Designing a minibinder against a bacterial DUF4440 domain-containing protein

The target is a DUF4440 domain-containing protein from bacteria, with this sequence: MNNDLNLVMLLERELLHPTTRANKQRIHALLSDDFQEVGASGQAFGKETVLAALPNESETTFSVHEMQAQQLSSDVILVTYRLEKHHAETMANSLRSSLWVRGSEHWKMRYHQGTLIR

The starting minibinder is: SVEDLTDEELKEIIREQIEGFEFFKDAFPGFRKQFEKLIKILKEALNAEDIKKAYRGFQKEFNRVVKEYMKEDEYSLKSPNV

Every structure here, and every verdict on whether an edit helps, hurts or preserves binding, comes from computation rather than measurement.

1. What does F23->E do to the starting binder? It makes it a far poorer predicted binder. The binder's F23 rests against the target's R26, and with glutamate there the complex can no longer be modelled reliably. An acid might seem a natural partner for arginine, but the ring's flat surface probably matters more, and the target's nearby E14 may repel the new charge.

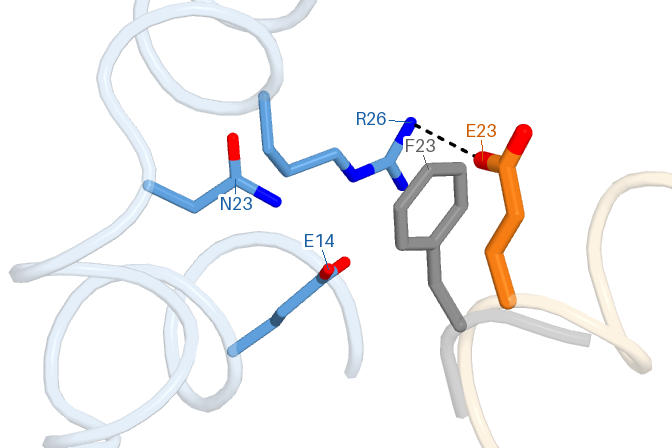
The F23->E edit beside target residues E14, N23 and R26, with the old side chain in gray, the new one in orange and the target's residues in blue. In every panel, a dashed line is a polar contact in that particular model; only those that persist from model to model count as bonds in the text.

2. How do L77->F and V82->I fare together? The modelled interaction gets much weaker. The binder's L77 lies against the target's S63 and V64, while V82 only grazes target T61. The variant has no dependable placement, so crowding by the larger side chains is only a guess.

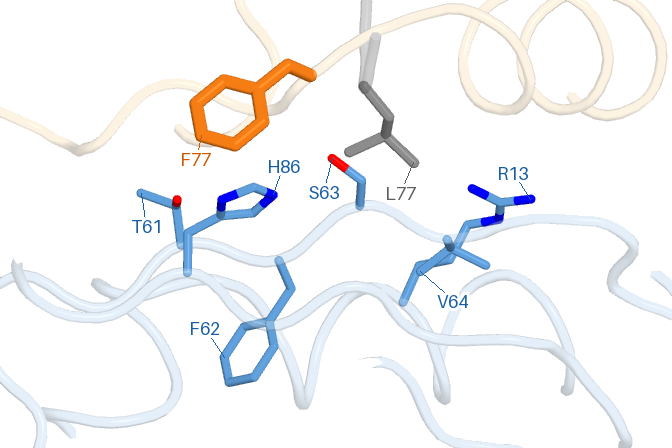
L77->F near target residues T61, F62, S63 and V64.

3. What about E16->D, F23->T, F24->Y and Y69->L? This design is predicted to bind far worse. The shorter D16 loses the hydrogen bond to target H106, and T23 leaves target R26. Y24 still meets the target's L10 and E14 but gives up L7 and L11, perhaps because a hydroxyl suits those leucines poorly. L69 stays on target L10. The binder also shifts, and its Q59 loses its hydrogen bonds to target N3.

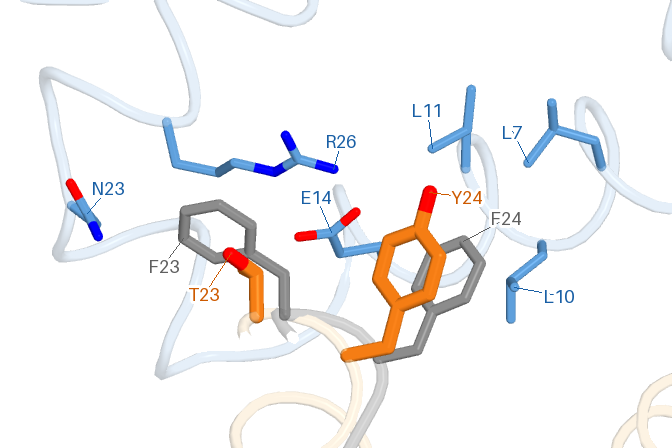
F24->Y and F23->T with target residues L7, L10, L11, E14 and R26.

4. What happens with N63->P alone? The result is a much poorer predicted binder, with no trustworthy pose. The binder's N63 hydrogen bonds to the target's N3 and N6 and the backbone of M1. Proline cannot make those side-chain bonds and tends to disrupt helices, so it probably harms both the contact and the third helix that presents it.

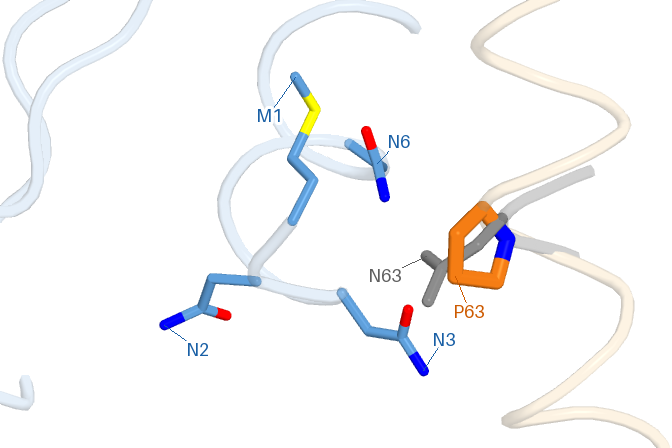
N63->P beside target residues M1, N2, N3 and N6.

5. Where do F24->N, A27->M, F28->L and Q59->E lead? To a far weaker modelled interaction, with the binder's position left uncertain. In the baseline, F24 and F28 together cover the target's L7, L10, L11, R13 and E14, while A27 hydrogen bonds through its backbone to target H17 and Q59 bonds to target N3. Removing both rings plausibly strips away much of the hydrophobic contact, though no edit is tested alone.

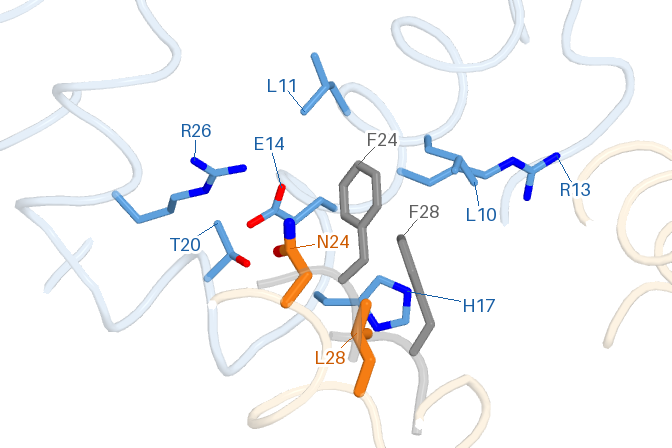
F24->N and F28->L, laid onto the earlier pose, with target residues L10, L11, R13, E14 and H17.

6. How does the binder respond to G20->K, A27->L, F62->T and V66->N? It is predicted to bind much worse, and no convincing complex emerges. The binder's F62 spans the target's N3, N6, L7 and L10, and V66 adjoins N6 and L10. Small polar replacements would probably leave those leucines poorly covered. The longer side chains at 20 and 27 could contribute too.

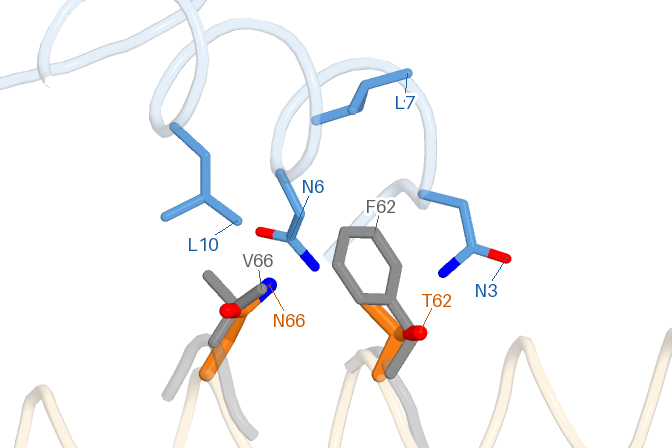
F62->T and V66->N, laid onto the earlier pose, with target residues N3, N6, L7 and L10.

7. What comes of pairing F23->H with S76->I? The modelled interaction gets stronger, and this becomes the baseline. H23 keeps a flat ring against target R26. Where S76 had no lasting contact, I76 nestles against the target's L16, H17 and F62 and forms a backbone-to-backbone hydrogen bond with that F62. The binder shifts, losing the salt bridge from its D73 to target R13. The new hydrophobic contact is a plausible source of the gain, but the two edits are not separated.

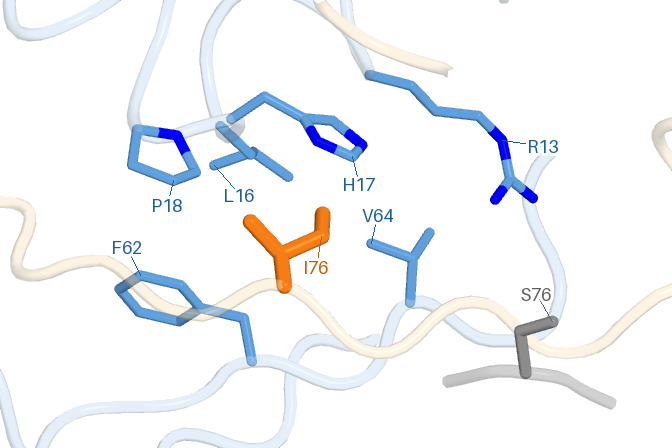
S76->I, with the old binder laid onto the new pose, near target residues L16, H17 and F62.

8. What is the effect of F62->H, I76->V, L77->V and P80->N? They give a far poorer predicted binder that cannot be placed with confidence. Histidine puts a polar ring where the binder's F62 meets target L7 and L10. The valines shorten the side chains facing the target's L16, H17 and T61, and they favor helices less. Any of these could matter, while the binder's P80 had no regular contact to lose.

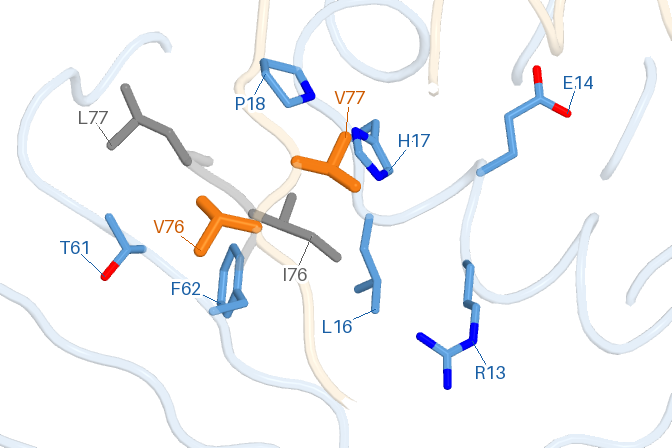
L77->V and I76->V, laid onto the earlier pose, with target residues L16, H17, T61 and F62.

9. How do E9->N, E12->Q, N63->Q and I76->K work out? The design is predicted to bind far worse. Q63 bonds to the backbone of target M1 instead of to N3 and N6, and K76 abandons the patch that isoleucine occupied. As the binder shifts, its Q59 also loses a hydrogen bond to target N3. Binder position 9 stays out of contact. Less repulsion near target E105 and a restored salt bridge to target R13 apparently cannot compensate.

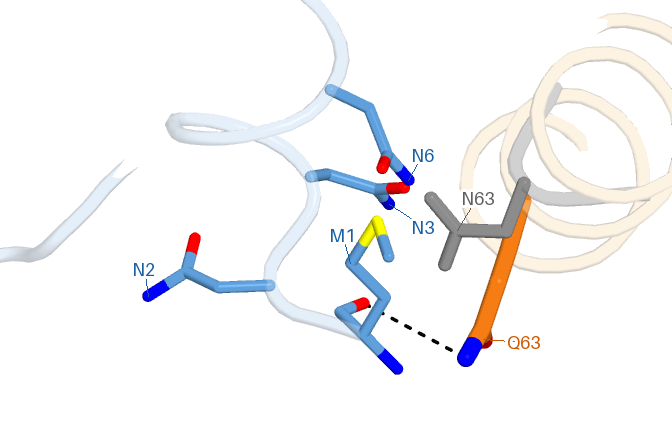
N63->Q beside target residues M1, N2, N3 and N6.

10. And Q17->W, G20->Y, Y75->E and P80->G? This set makes a better predicted binder and is carried forward. W17 reaches the target's N3 and L7, where glutamine had no stable contact. G20 merely brushed target R26, but Y20 lies against the target's L7, L11 and H106 and hydrogen bonds to H106 and the backbone of W107. E75 gives up a contact with target S63, G80 makes none, and the binder moves enough to lose a hydrogen bond each from E16 and Q59. The added aromatic surface probably outweighs those losses.

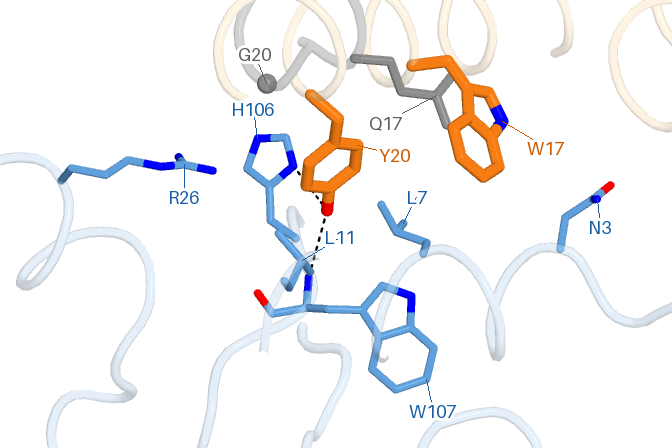
G20->Y and Q17->W with target residues N3, L7, L11, H106 and W107.

11. What does F62->I do by itself? The modelled interaction becomes much weaker. The binder's phenylalanine covers the target's N3, N6, L7 and L10, whereas isoleucine only skims N3. The neighboring Q59 and N63 of the binder each lose a hydrogen bond to N3 as well. Being hydrophobic seems insufficient here without the ring's reach and shape.

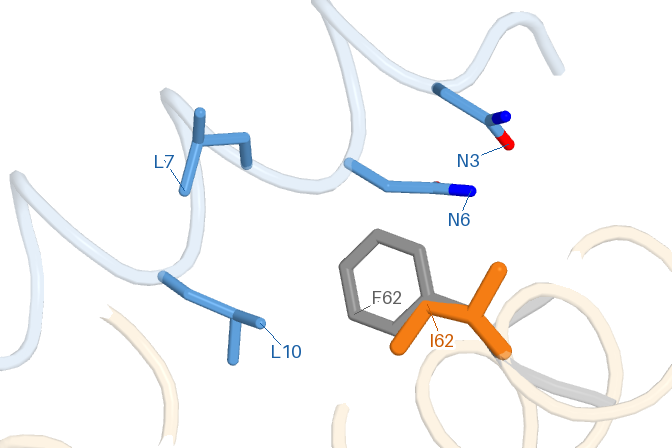
F62->I among target residues N3, N6, L7 and L10.

12. What follows from F24->L with Y69->V? Predicted binding is about the same, and the baseline is kept. L24 holds on to the target's L10 and E14 but lets go of L7 and L11, while V69 retains target L10 and loses R13. The binder's Y20 also covers L7 and L11 in this baseline, which may explain why smaller hydrophobic side chains are tolerated.

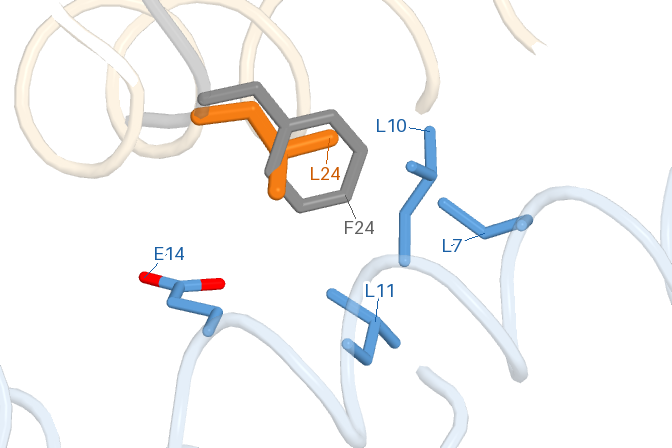
F24->L with target residues L7, L10, L11 and E14.

13. How does L77->A compare with the baseline? The modelled interaction is essentially unchanged, and the edit is not kept. By now the binder's L77 makes only glancing contact with target V64, and alanine does likewise with H65. This side chain appears to contribute little in this pose.

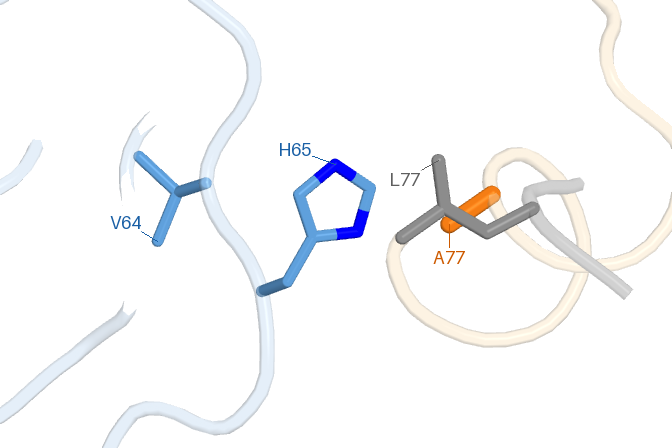
L77->A near target residues V64 and H65.

14. What do F24->I and F28->N do as a pair? They produce a much poorer predicted binder. I24 touches only target E14, and N28 trades the target's L10, R13 and E14 for H17, so neither covers L10 any longer. The binder shifts, breaking hydrogen bonds from its A27 to target H17 and from its Q59 to target N3. Since L24 was tolerated with F28 present, the likely cause is losing F28, isoleucine's different shape, or both.

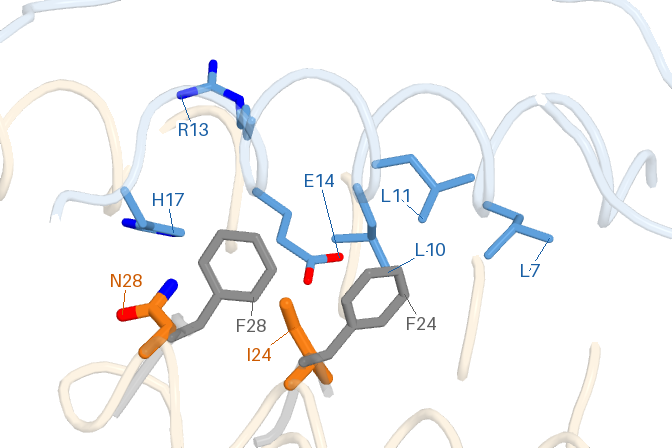
F24->I and F28->N with target residues L10, R13, E14 and H17.

15. Where does the design land with E19->L, Y20->H, F62->Y and V66->M? It is predicted to bind far worse. H20 bonds to target R26 and leaves behind L7, L11, H106 and W107, while L19 remains peripheral. Y62 hardly reaches the target's N3 and L7, and the longer M66 takes over the patch the binder's F62 had occupied. The pose moves, and the binder's F35 and Q59 lose contacts. Two broad aromatic contacts disappear at once, which probably accounts for much of the drop.

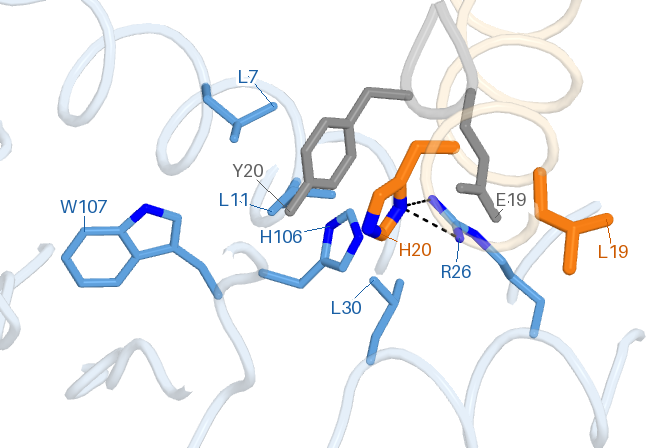
Y20->H and E19->L with target residues L7, L11, R26, H106 and W107.

16. What if F62->Y comes with E16->K? The modelled interaction gets weaker, though less drastically than in the previous trial. K16 gains hydrogen bonds to the backbone of the target's S104 and E105. Y62 bonds to the backbone of target N3 and L7, but no longer has the close nonpolar contact with L7 and L10. New hydrogen bonds seem a poor exchange for covering those leucines, although the lysine's share is unknown.

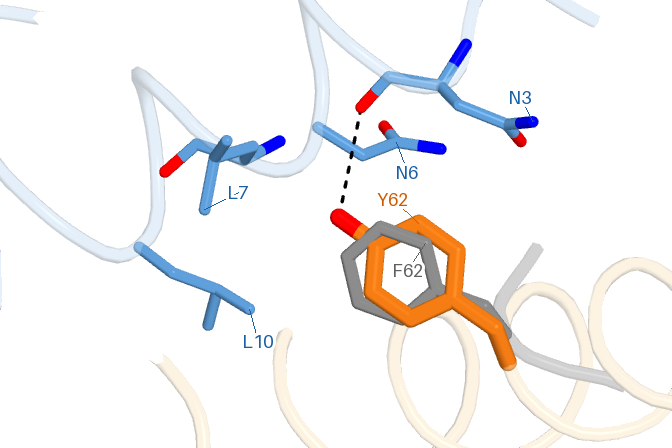
F62->Y among target residues N3, N6, L7 and L10.

17. What does the single edit V66->A bring? The design is predicted to bind better and becomes the baseline. Valine touches the target's N6 and L10, and alanine only N6, but the binder's Q59 regains its backbone hydrogen bond to target N3. The smaller side chain may let the third helix settle more closely, and alanine is also the better helix former.

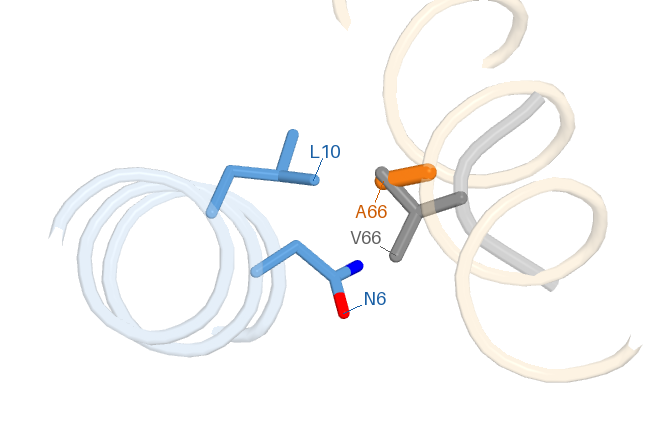
V66->A beside target residues N6 and L10.

18. How about H23->K together with Q59->Y? The variant is a far poorer predicted binder. K23 still lies against target R26, now placing one positive charge beside another. Y59 stays on target N3, with its side chain bonding to that residue's backbone, while the binder's N63 loses its bond to N3. Repulsion and a disturbed polar network are plausible causes, but the modest contact changes do not fully explain so large a drop.

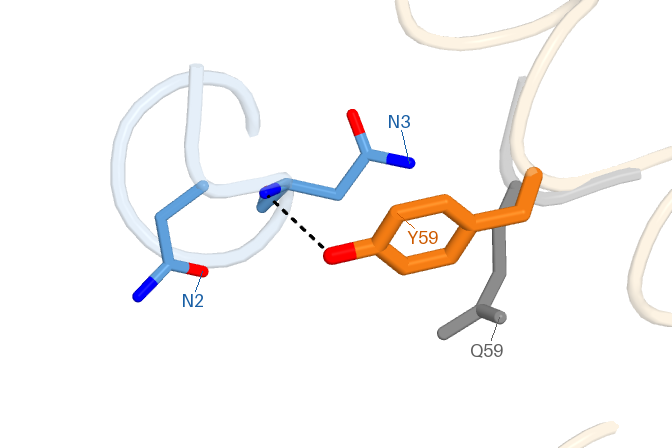
Q59->Y beside target residues N2 and N3.

19. What do D26->E, F62->A, K67->A and Y69->E yield? A much weaker modelled interaction, with no reliable arrangement of the two proteins. The binder's D26 and K67 have little or no target contact. Alanine at 62, however, removes the ring over target L7 and L10, and glutamate at 69 puts a charge where tyrosine met L10. Those two are the likelier causes.

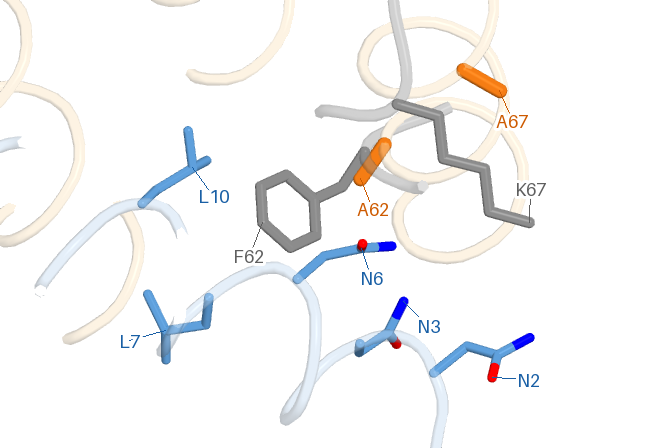
F62->A and K67->A, laid onto the earlier pose, with target residues N3, N6, L7 and L10.

The best design overall comes from trial 17. It carries Q17->W, G20->Y, F23->H, V66->A, Y75->E, S76->I and P80->G, and it is predicted to bind far better than the start, with a confidently modelled interface.

Its sequence is: SVEDLTDEELKEIIREWIEYFEHFKDAFPGFRKQFEKLIKILKEALNAEDIKKAYRGFQKEFNRVAKEYMKEDEEILKSGNV

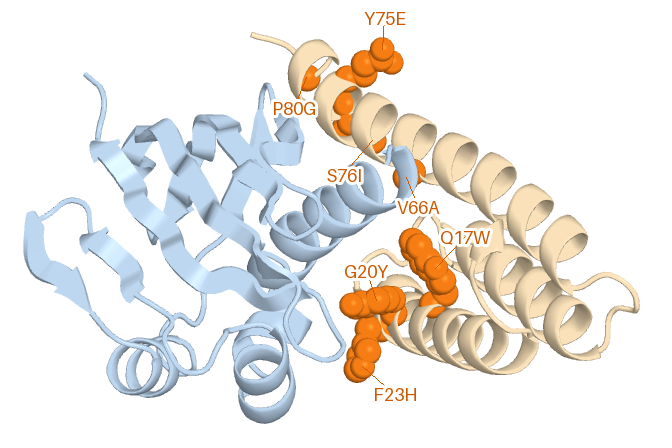
The whole final complex, with the target in pale blue, the binder in pale orange and the side chains that differ from the start as orange spheres.

The predictions favor a binder that covers L7, L10 and L11 on the target's first helix with large hydrophobic side chains. The binder's F62 has the strongest support: isoleucine alone fails to replace it, and every other variant changing it also falls behind. F24 and F28 cover the adjoining surface, though leucine at 24 is tolerated alongside valine at 69. W17 and Y20, which arrived together, extend the aromatic cover, with Y20 also bonding to the backbone of target W107.

Around that core, the models favor the amides of binder Q59 and N63, which bond to the target's N3 and, for N63, also N6. They prefer small alanine to valine at binder position 66, and a ring such as histidine or phenylalanine at 23, facing target R26. Position 77 can shrink to alanine with little effect. I76 came with an improvement but is not among the final design's main contacts, so its role is less certain.

The predictions argue against proline at binder position 63, charged side chains at 23, and small or polar replacements for the rings over the target's leucines, even when they offer new hydrogen bonds.